# Side-chain changes in a nanobody against a Saccharospirillum UPF0102 protein

The target is UPF0102 protein GCM10007392_12140 from Saccharospirillum, possibly a single domain of it: MVWRPTKGQAAETLAEQWCVQQGWSPITRNFRVKGGEIDLICLDDNTLVFIEVRQRRSERYGGAGASITAAKQRKLIIAAQQFLQGHREHASRPARFDVITLGRDDDLNWIKSAFTAG

The starting binder is a nanobody, numbered sequentially along its chain: QVQLQESGGGLVQAGGSLRLSCAASGSTFSIIIMGWYRQAPGKEREFVAAIFSDGGTEYRDSVKGRFTISRDNAKNTVYLQMNSLKPEDTAVYYCAAFVFSGGGYYNYWGQGTQVTVSS

Modelled complex:
Amino acid sequence: MVWRPTKGQAAETLAEQWCVQQGWSPITRNFRVKGGEIDLICLDDNTLVFIEVRQRRSERYGGAGASITAAKQRKLIIAAQQFLQGHREHASRPARFDVITLGRDDDLNWIKSAFTAG
Amino acid sequence: QVQLQESGGGLVQAGGSLRLSCAASGSTFSIIIMGWYRQAPGKEREFVAAIFSDGGTEYRDSVKGRFTISRDNAKNTVYLQMNSLKPEDTAVYYCAAFVFSGGGYYNYWGQGTQVTVSS
Repeated sequence: MVWRPTKGQAAETLAEQWCVQQGWSPITRNFRVKGGEIDLICLDDNTLVFIEVRQRRSERYGGAGASITAAKQRKLIIAAQQFLQGHREHASRPARFDVITLGRDDDLNWIKSAFTAG
Repeated sequence: QVQLQESGGGLVQAGGSLRLSCAASGSTFSIIIMGWYRQAPGKEREFVAAIFSDGGTEYRDSVKGRFTISRDNAKNTVYLQMNSLKPEDTAVYYCAAFVFSGGGYYNYWGQGTQVTVSS
């Protein structure tokens, strides 16, 4: 059975389906707190993966679609901390921040640990 | 592992000031963000302020202009200067840190320090 969500929902759904294909367990979508939002949260084995899902229709290679501004990065980190604050079962897990970019023709690009310790 | 120790809490009259400190100790580590959360009785713990390793800061809107976060990287210590305190700022203030260690990010919490603002 095939359904077609709205444009934004389609990208997040495709990203989640890709995560499941990697053997990851989805936890939640669109986790929102004051000052931040995380598009998708999954478990990769014991590691919490906080995922930014991006849709870049006009970019193909080497574009800004894979990068996240410092301001956005900070908001993602704060939202992740608030998630951990509210979910004790996950509070001690290691975490990482990934980016999934959907380009033209639903081409999927995964960047593991898109921002790491500086 | 990493341990966080808060200090500097206390009782102060409305309009007064306090300075909180949070020192991180433990094995060699890369601290990515340090900051403060607070929890009043019967309420959920809420974000207050954070400072990142690149010097960037974020604040809860209700404290902008009154609170200033700063960091001494040599001492692995973060400070929260709290000015123009209001009774609604009364809470236990918790230090928090995201630390990169062993190939991943880990979140650590302090034990908290009480701040009480009398009207």

The site centers on a target helix that presents hydrophobic Ile77, Ile78 and Leu84 among charged Arg74 and polar Gln81, Gln82 and Gln85. It extends to the target's strand residues Phe50, Ala95 and Phe97 and its C-terminal tail, Phe115 to Gly118. The nanobody meets this surface with its three CDR loops and part of its framework. All structures and binding outcomes here are computed predictions, not measurements.

## I33F, F98K and Y106F

If I33F, F98K and Y106F are made together, binding is likely to be far poorer, so the start remains the running best. The variant cannot be placed reliably on the target. Originally, binder Ile33 touches target Ile77, binder Tyr106 touches target Pro94, and binder Phe98 lies against target Ile77, Gln81, Leu84 and Phe97. A charged lysine in that largely hydrophobic patch is a plausible cause, though not an isolated one.

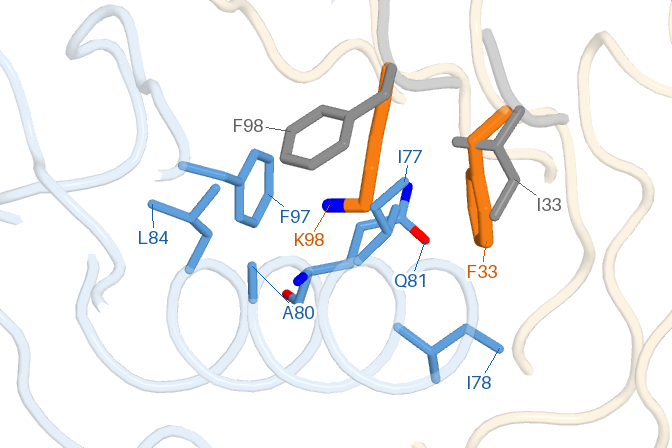
F98K and I33F, laid onto the earlier pose, with old side chains gray, new ones orange and target residues, including Ile77, Leu84 and Phe97, blue. Throughout, dashed lines are the polar contacts of just the one model drawn; the text counts only contacts that most of the models share.

## Y105F

Introducing Y105F increases predicted affinity, and this variant becomes the running best. The CDR3 residue keeps its backbone hydrogen bond with target Ala95 and its packing against target Ala95, Phe97 and Thr116. Without the hydroxyl, it gives up hydrogen bonds to the backbone of target Phe115 and Ala117 and rests against Phe115 instead. Those bonds may not repay the cost of stripping water from the hydroxyl.

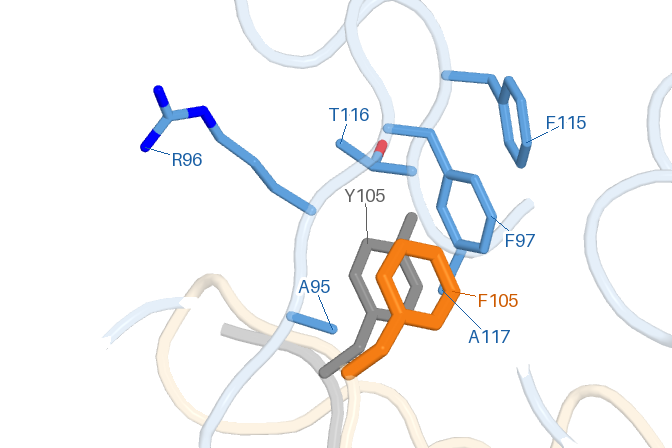
Y105F beside target Ala95, Phe97, Phe115 and Thr116.

## S30R

Owing to S30R, the complex is predicted to strengthen, and the change is carried forward. Serine and arginine alike only graze target Ala117 from CDR1, so the local contacts do not explain the gain. Elsewhere, binder Ile32 reaches target Ile77, and binder Asn107 switches its hydrogen bond from target Gln81 to Gln85.

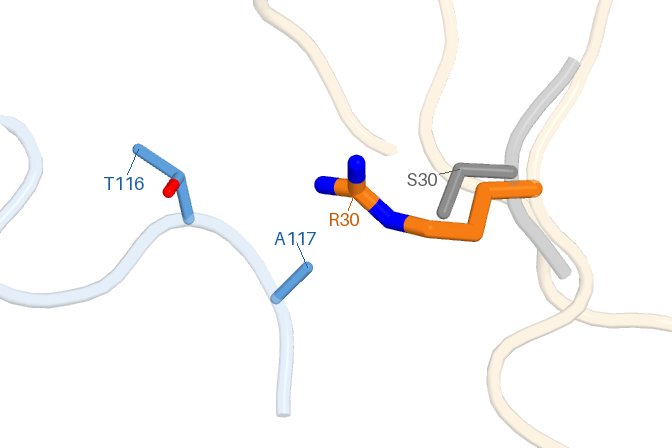
S30R near target Thr116 and Ala117.

## I33F, A96S and Y108N

With I33F, A96S and Y108N, binding is expected to be far poorer, and the running best stands. Binder position 33 trades target Ile78 for Gln81, binder Ser96 hydrogen-bonds to that glutamine, and binder position 108 loses a faint contact with target Gln85. Meanwhile, binder Phe98 loses target Ala80 and Leu84. A bulky ring at 33 may disturb this packing, but the other changes could contribute.

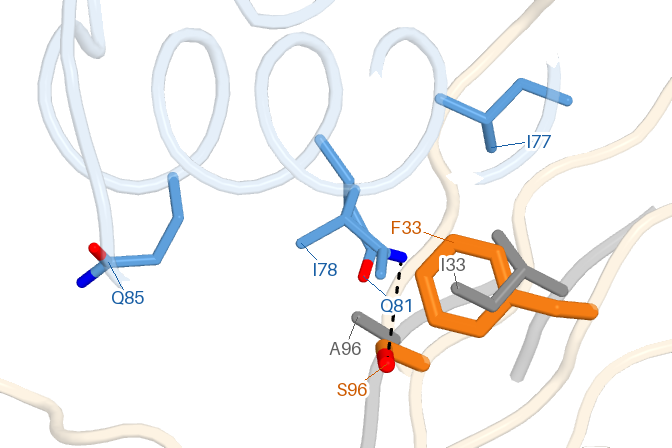
I33F and A96S with target Ile77, Ile78, Gln81 and Gln85.

## D54W

Introducing D54W greatly decreases predicted affinity, and the change is dropped. Binder Asp54 in CDR2 forms a salt bridge with target Arg74, whereas the tryptophan variant yields no dependable model of the complex. Losing the negative charge probably matters, and the large indole may also be hard to accommodate.

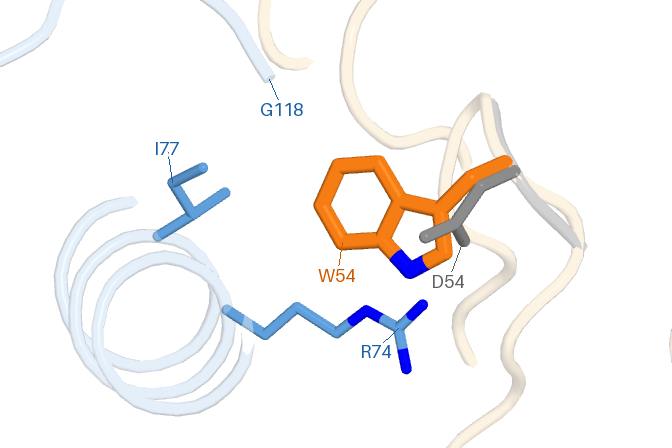
D54W, laid onto the earlier pose, with target Arg74, Ile77 and Gly118.

## F98V, F105N and Y108F

Owing to F98V, F105N and Y108F, the modeled complex weakens sharply, and none is kept. The variant's position on the target is uncertain. In the running best, binder Phe98 and Phe105 both touch target Phe97 and together span the site from helix to tail, while binder Tyr108 only skims target Gln85. Removing the two well-packed rings seems the likeliest cause.

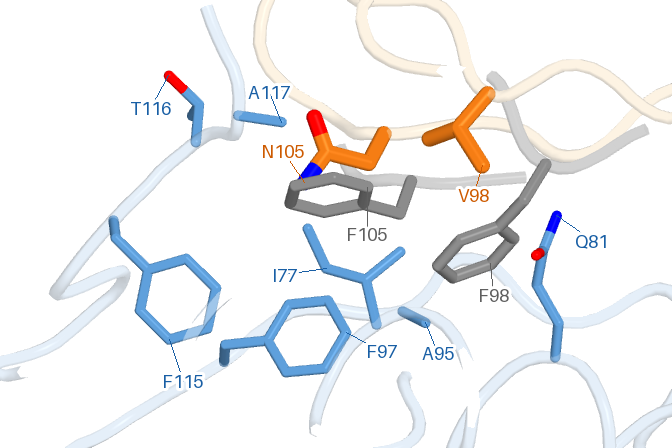
F105N and F98V with target Ile77, Ala95, Phe97 and Thr116.

## I32L, I33N and F98W

If I32L, I33N and F98W are made, binding is likely to be poorer, so the running best holds. The binder shifts, and its residue 32 lets go of target Ile77 and Ala117. Binder Asn33 hydrogen-bonds to the backbone of target Gly118 where isoleucine covered target Ile77 and Ile78. Binder Trp98, despite its size, retains only target Ile77 and Gln81. The new polar bond apparently cannot replace the lost hydrophobic contact.

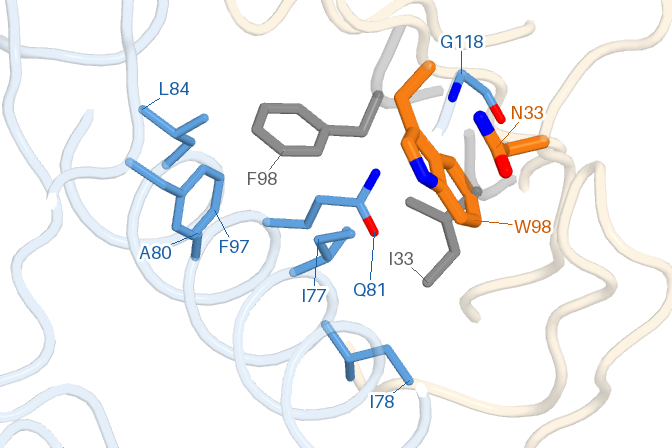
F98W and I33N with target Ile77, Ile78, Gln81, Phe97 and Gly118.

## I33L, F105H and N107F

Introducing I33L, F105H and N107F increases predicted affinity, and all three join the running best. Binder Asn107 touches target Leu84 and hydrogen-bonds to Gln85, but phenylalanine there settles among target Phe50, Ala80, Gln81, Leu84, Ala95 and Phe97. This mostly nonpolar pocket between helix and strands should suit an aromatic ring.

Binder His105 keeps the backbone bond with target Ala95 and adds a hydrogen bond to the backbone of target Thr116, while binder Leu33 holds target Ile77 but not Ile78. In the framework, Tyr37 and Arg45 gain hydrogen bonds to target Ile78 and Gln82, respectively. This variant alone cannot divide the credit among its changes.

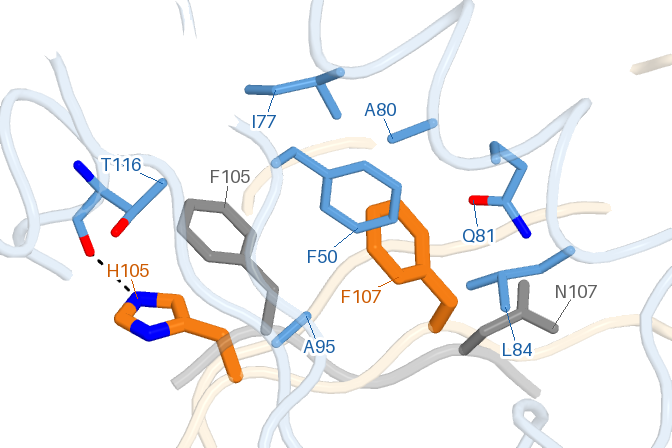
F105H and N107F with target Phe50, Ala80, Leu84, Ala95 and Thr116.

## H105F

Owing to H105F, the complex is predicted to weaken, so histidine stays. Phenylalanine recovers packing against target Ala95, Phe97 and Phe115 but cannot make the side-chain hydrogen bond to target Thr116. The binder also shifts, losing its framework hydrogen bonds to target Ile78 and Gln82. With binder Phe107 present, the smaller polar ring appears to fit better, even though it touches less.

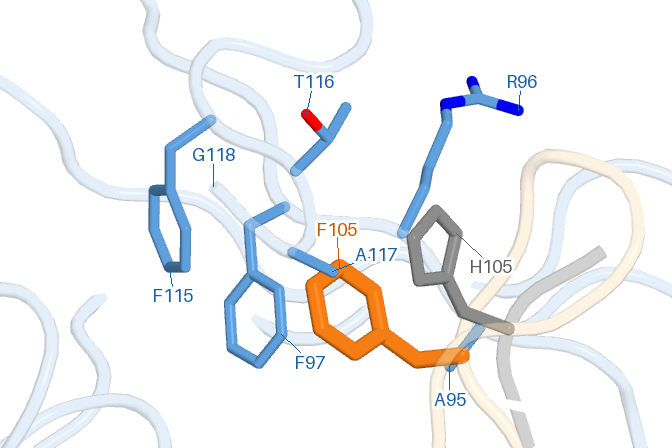
H105F beside target Ala95, Phe97, Phe115 and Thr116.

## R30L

If R30L is made, binding is likely to be comparable, and the running best keeps arginine. Binder Arg30 only brushes target Gly118, and leucine finds no lasting partner. The positive charge therefore seems dispensable at this edge of the interface.

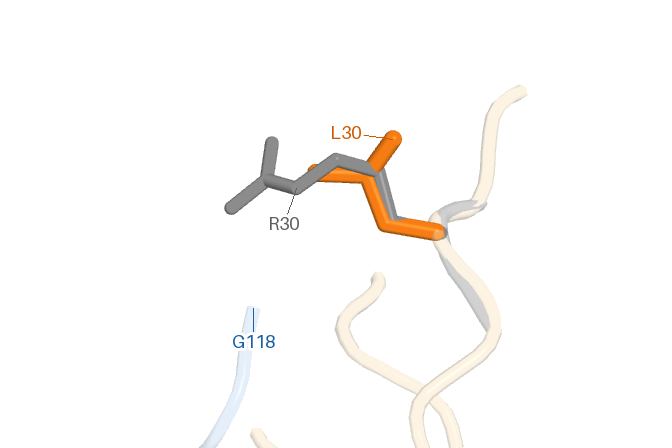
R30L near target Gly118.

## I32L, F98M and F107Y

Introducing I32L, F98M and F107Y decreases predicted affinity, and the variant is set aside. Binder Leu32 gains packing against target Ile77 and Ala117, but binder Met98 keeps only target Phe97, and binder Tyr107 only target Gln81 and Leu84. The pocket may have no place for tyrosine's hydroxyl, although the ring lost at 98 could matter as much.

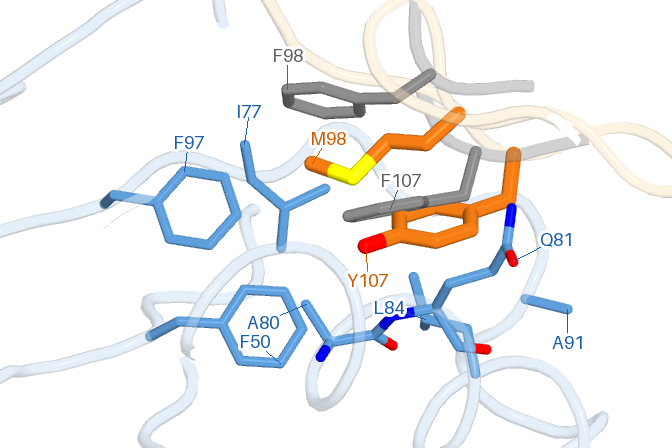
F107Y and F98M with target Phe50, Ile77, Gln81, Leu84 and Phe97.

## F98L, H105T and F107Q

With F98L, H105T and F107Q, the modeled complex weakens, leaving the running best in place. Binder Leu98 makes only glancing contacts, binder Thr105 keeps the backbone bond with target Ala95 but loses Thr116, and binder Gln107 reaches only target Leu84. Binder Ile32 and Leu33 gain contacts on the helix, seemingly too little to replace the CDR3 rings.

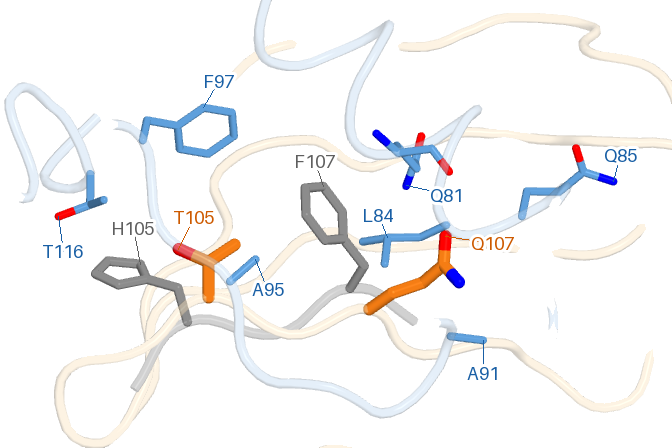
F107Q and H105T with target Gln81, Leu84, Ala95 and Thr116.

## R30I

If R30I is made, binding is expected to be about the same, and arginine is retained. Isoleucine loses the faint contact with target Gly118 and forms no stable one of its own. As with leucine, the result suggests that this binder position needs no specific partner on the target.

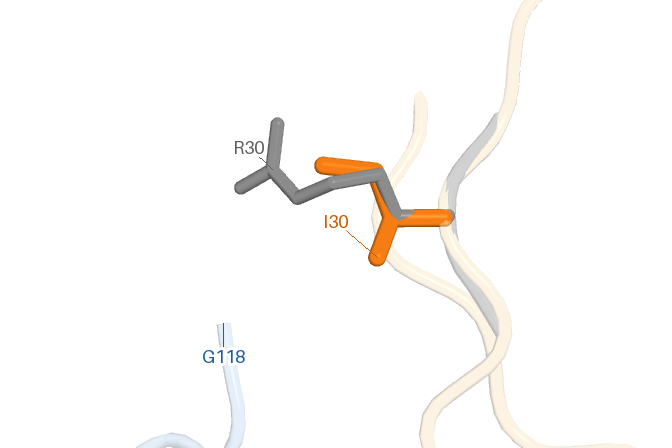
R30I near target Gly118.

## G56Y, H105F and F107L

Introducing G56Y, H105F and F107L leaves predicted affinity roughly unchanged, and the running best stands. Binder Tyr56 leans on target Arg74, which glycine hardly reaches. Binder Phe105 trades the hydrogen bond to target Thr116 for packing against Ala95 and Phe97, while binder Leu107 touches only the helix, at target Gln81, Leu84 and Gln85. Since H105F alone is unfavorable, something here presumably compensates, perhaps the tyrosine or a better fit of Phe105 beside a smaller neighbor.

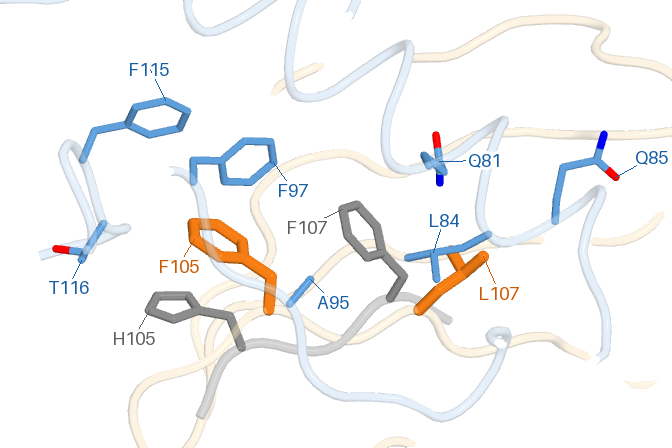
F107L and H105F with target Gln81, Leu84, Phe97 and Thr116.

## F107Q

Owing to F107Q, the complex is predicted to weaken, so phenylalanine stays. Glutamine hydrogen-bonds to target Gln81 and still touches Leu84, but abandons target Phe50, Ala80, Ala95 and Phe97. The framework hydrogen bonds to target Ile78 and Gln82 also go, as does the salt bridge from binder Glu58 to target Arg74. This single change supports the inference that filling the pocket is worth more than a polar bond at its rim.

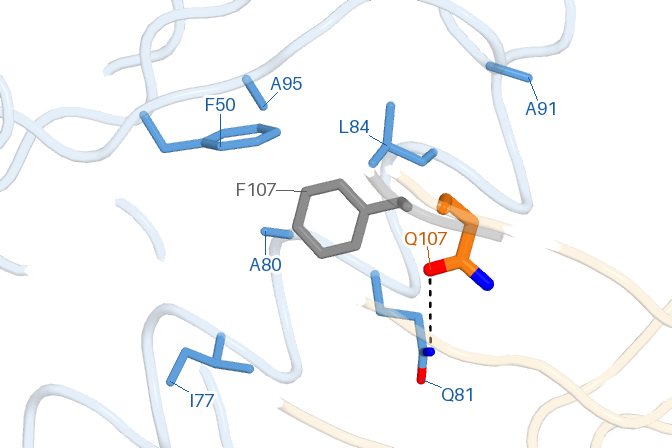
F107Q with target Phe50, Ala80, Gln81, Leu84 and Ala95.

## A97H

If A97H is made, binding is likely to be poorer, and alanine is kept. Either side chain at this CDR3 position makes only marginal contact with target Gln81, so the effect is probably indirect. Binder Phe107 loses target Phe50 and picks up Ile77, suggesting that the added bulk alters how the loop sits.

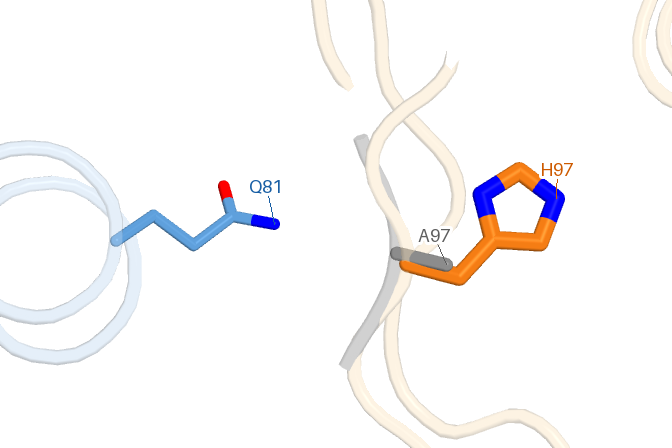
A97H near target Gln81.

## R30P

Introducing R30P decreases predicted affinity, and the change is dropped. Proline loses the light touch on target Gly118, but so do leucine and isoleucine without penalty. Its constrained backbone may instead distort CDR1. Farther away, binder Phe107 loses target Phe50, and binder Arg45 comes close to the likewise positive target Arg88.

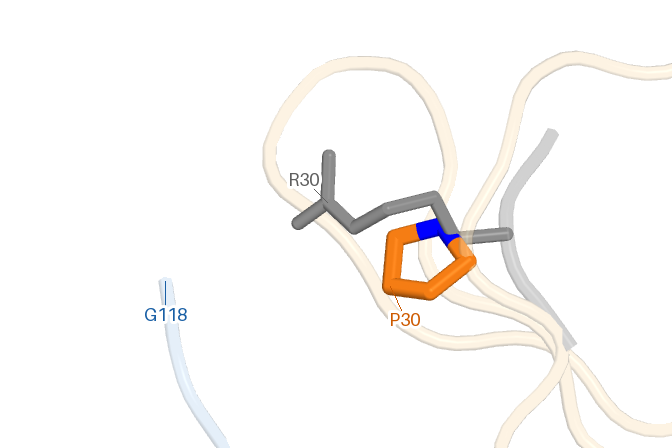
R30P near target Gly118.

## R30S, G56Y and F98L

Owing to R30S, G56Y and F98L, the modeled complex weakens greatly, and the running best is unchanged. Binder Ser30 has no stable contact, and binder Tyr56 again lies against target Arg74. Binder Leu98 keeps target Ile77 but loses Phe97 and Thr116. Losing that reach and undoing the favorable S30R may both contribute.

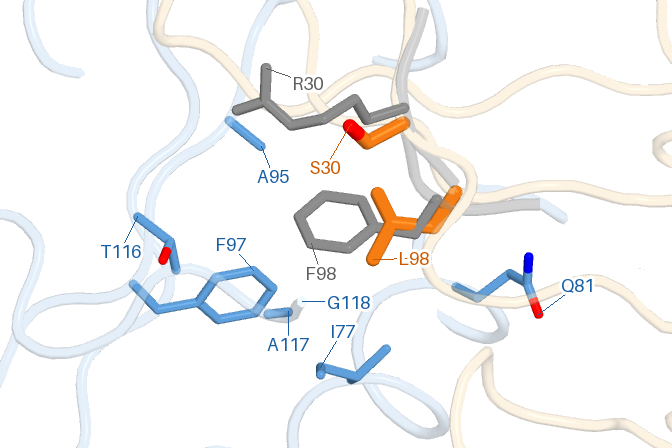
F98L and R30S with target Ile77, Phe97, Thr116 and Gly118.

## The design with S30R, I33L, Y105H and N107F

The overall best design carries these four changes and is predicted to bind far better than the start, with a confidently modeled interface.

Its sequence is: QVQLQESGGGLVQAGGSLRLSCAASGSTFRIILMGWYRQAPGKEREFVAAIFSDGGTEYRDSVKGRFTISRDNAKNTVYLQMNSLKPEDTAVYYCAAFVFSGGGHYFYWGQGTQVTVSS

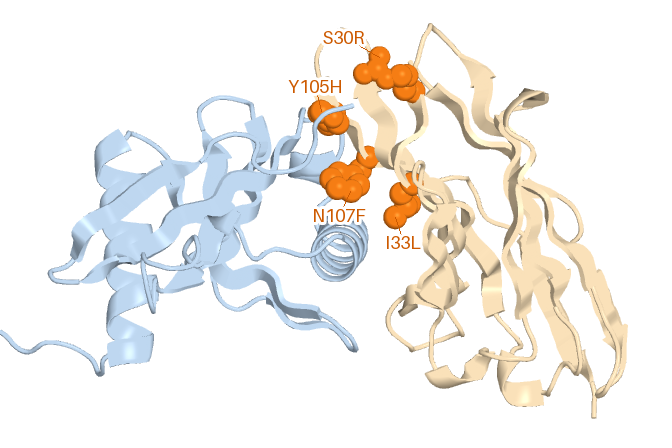
The whole final complex, with the target pale blue, the binder pale orange and side chains that differ from the start as orange spheres.

## What this target wants from a binder

The predictions favor an aromatic CDR3 that bridges the target's helix and strands. Phenylalanine at binder position 107 fills the pocket lined by target Phe50, Ala80, Leu84, Ala95 and Phe97, while phenylalanine at 98 links target Ile77 to Phe97. Every variant replacing binder Phe98 fares worse, though each has other changes too. Binder position 105 pairs its backbone with target Ala95, and alongside binder Phe107 the favored side chain is histidine, which hydrogen-bonds to target Thr116.

Around this core, the models favor an aliphatic residue at binder position 33 against target Ile77, and aspartate at 54 opposite target Arg74. Binder Tyr37, Arg45, Phe47, Phe52, Glu58 and Trp109 also line the helix, but their alternatives are untested. Binder position 30 accepts arginine, leucine or isoleucine.

In the binder, the predictions argue against proline or serine at 30, tryptophan at 54, histidine at 97 and glutamine at 107. Less directly, they discourage a bulky or polar residue at 33 and any departure from phenylalanine at 98.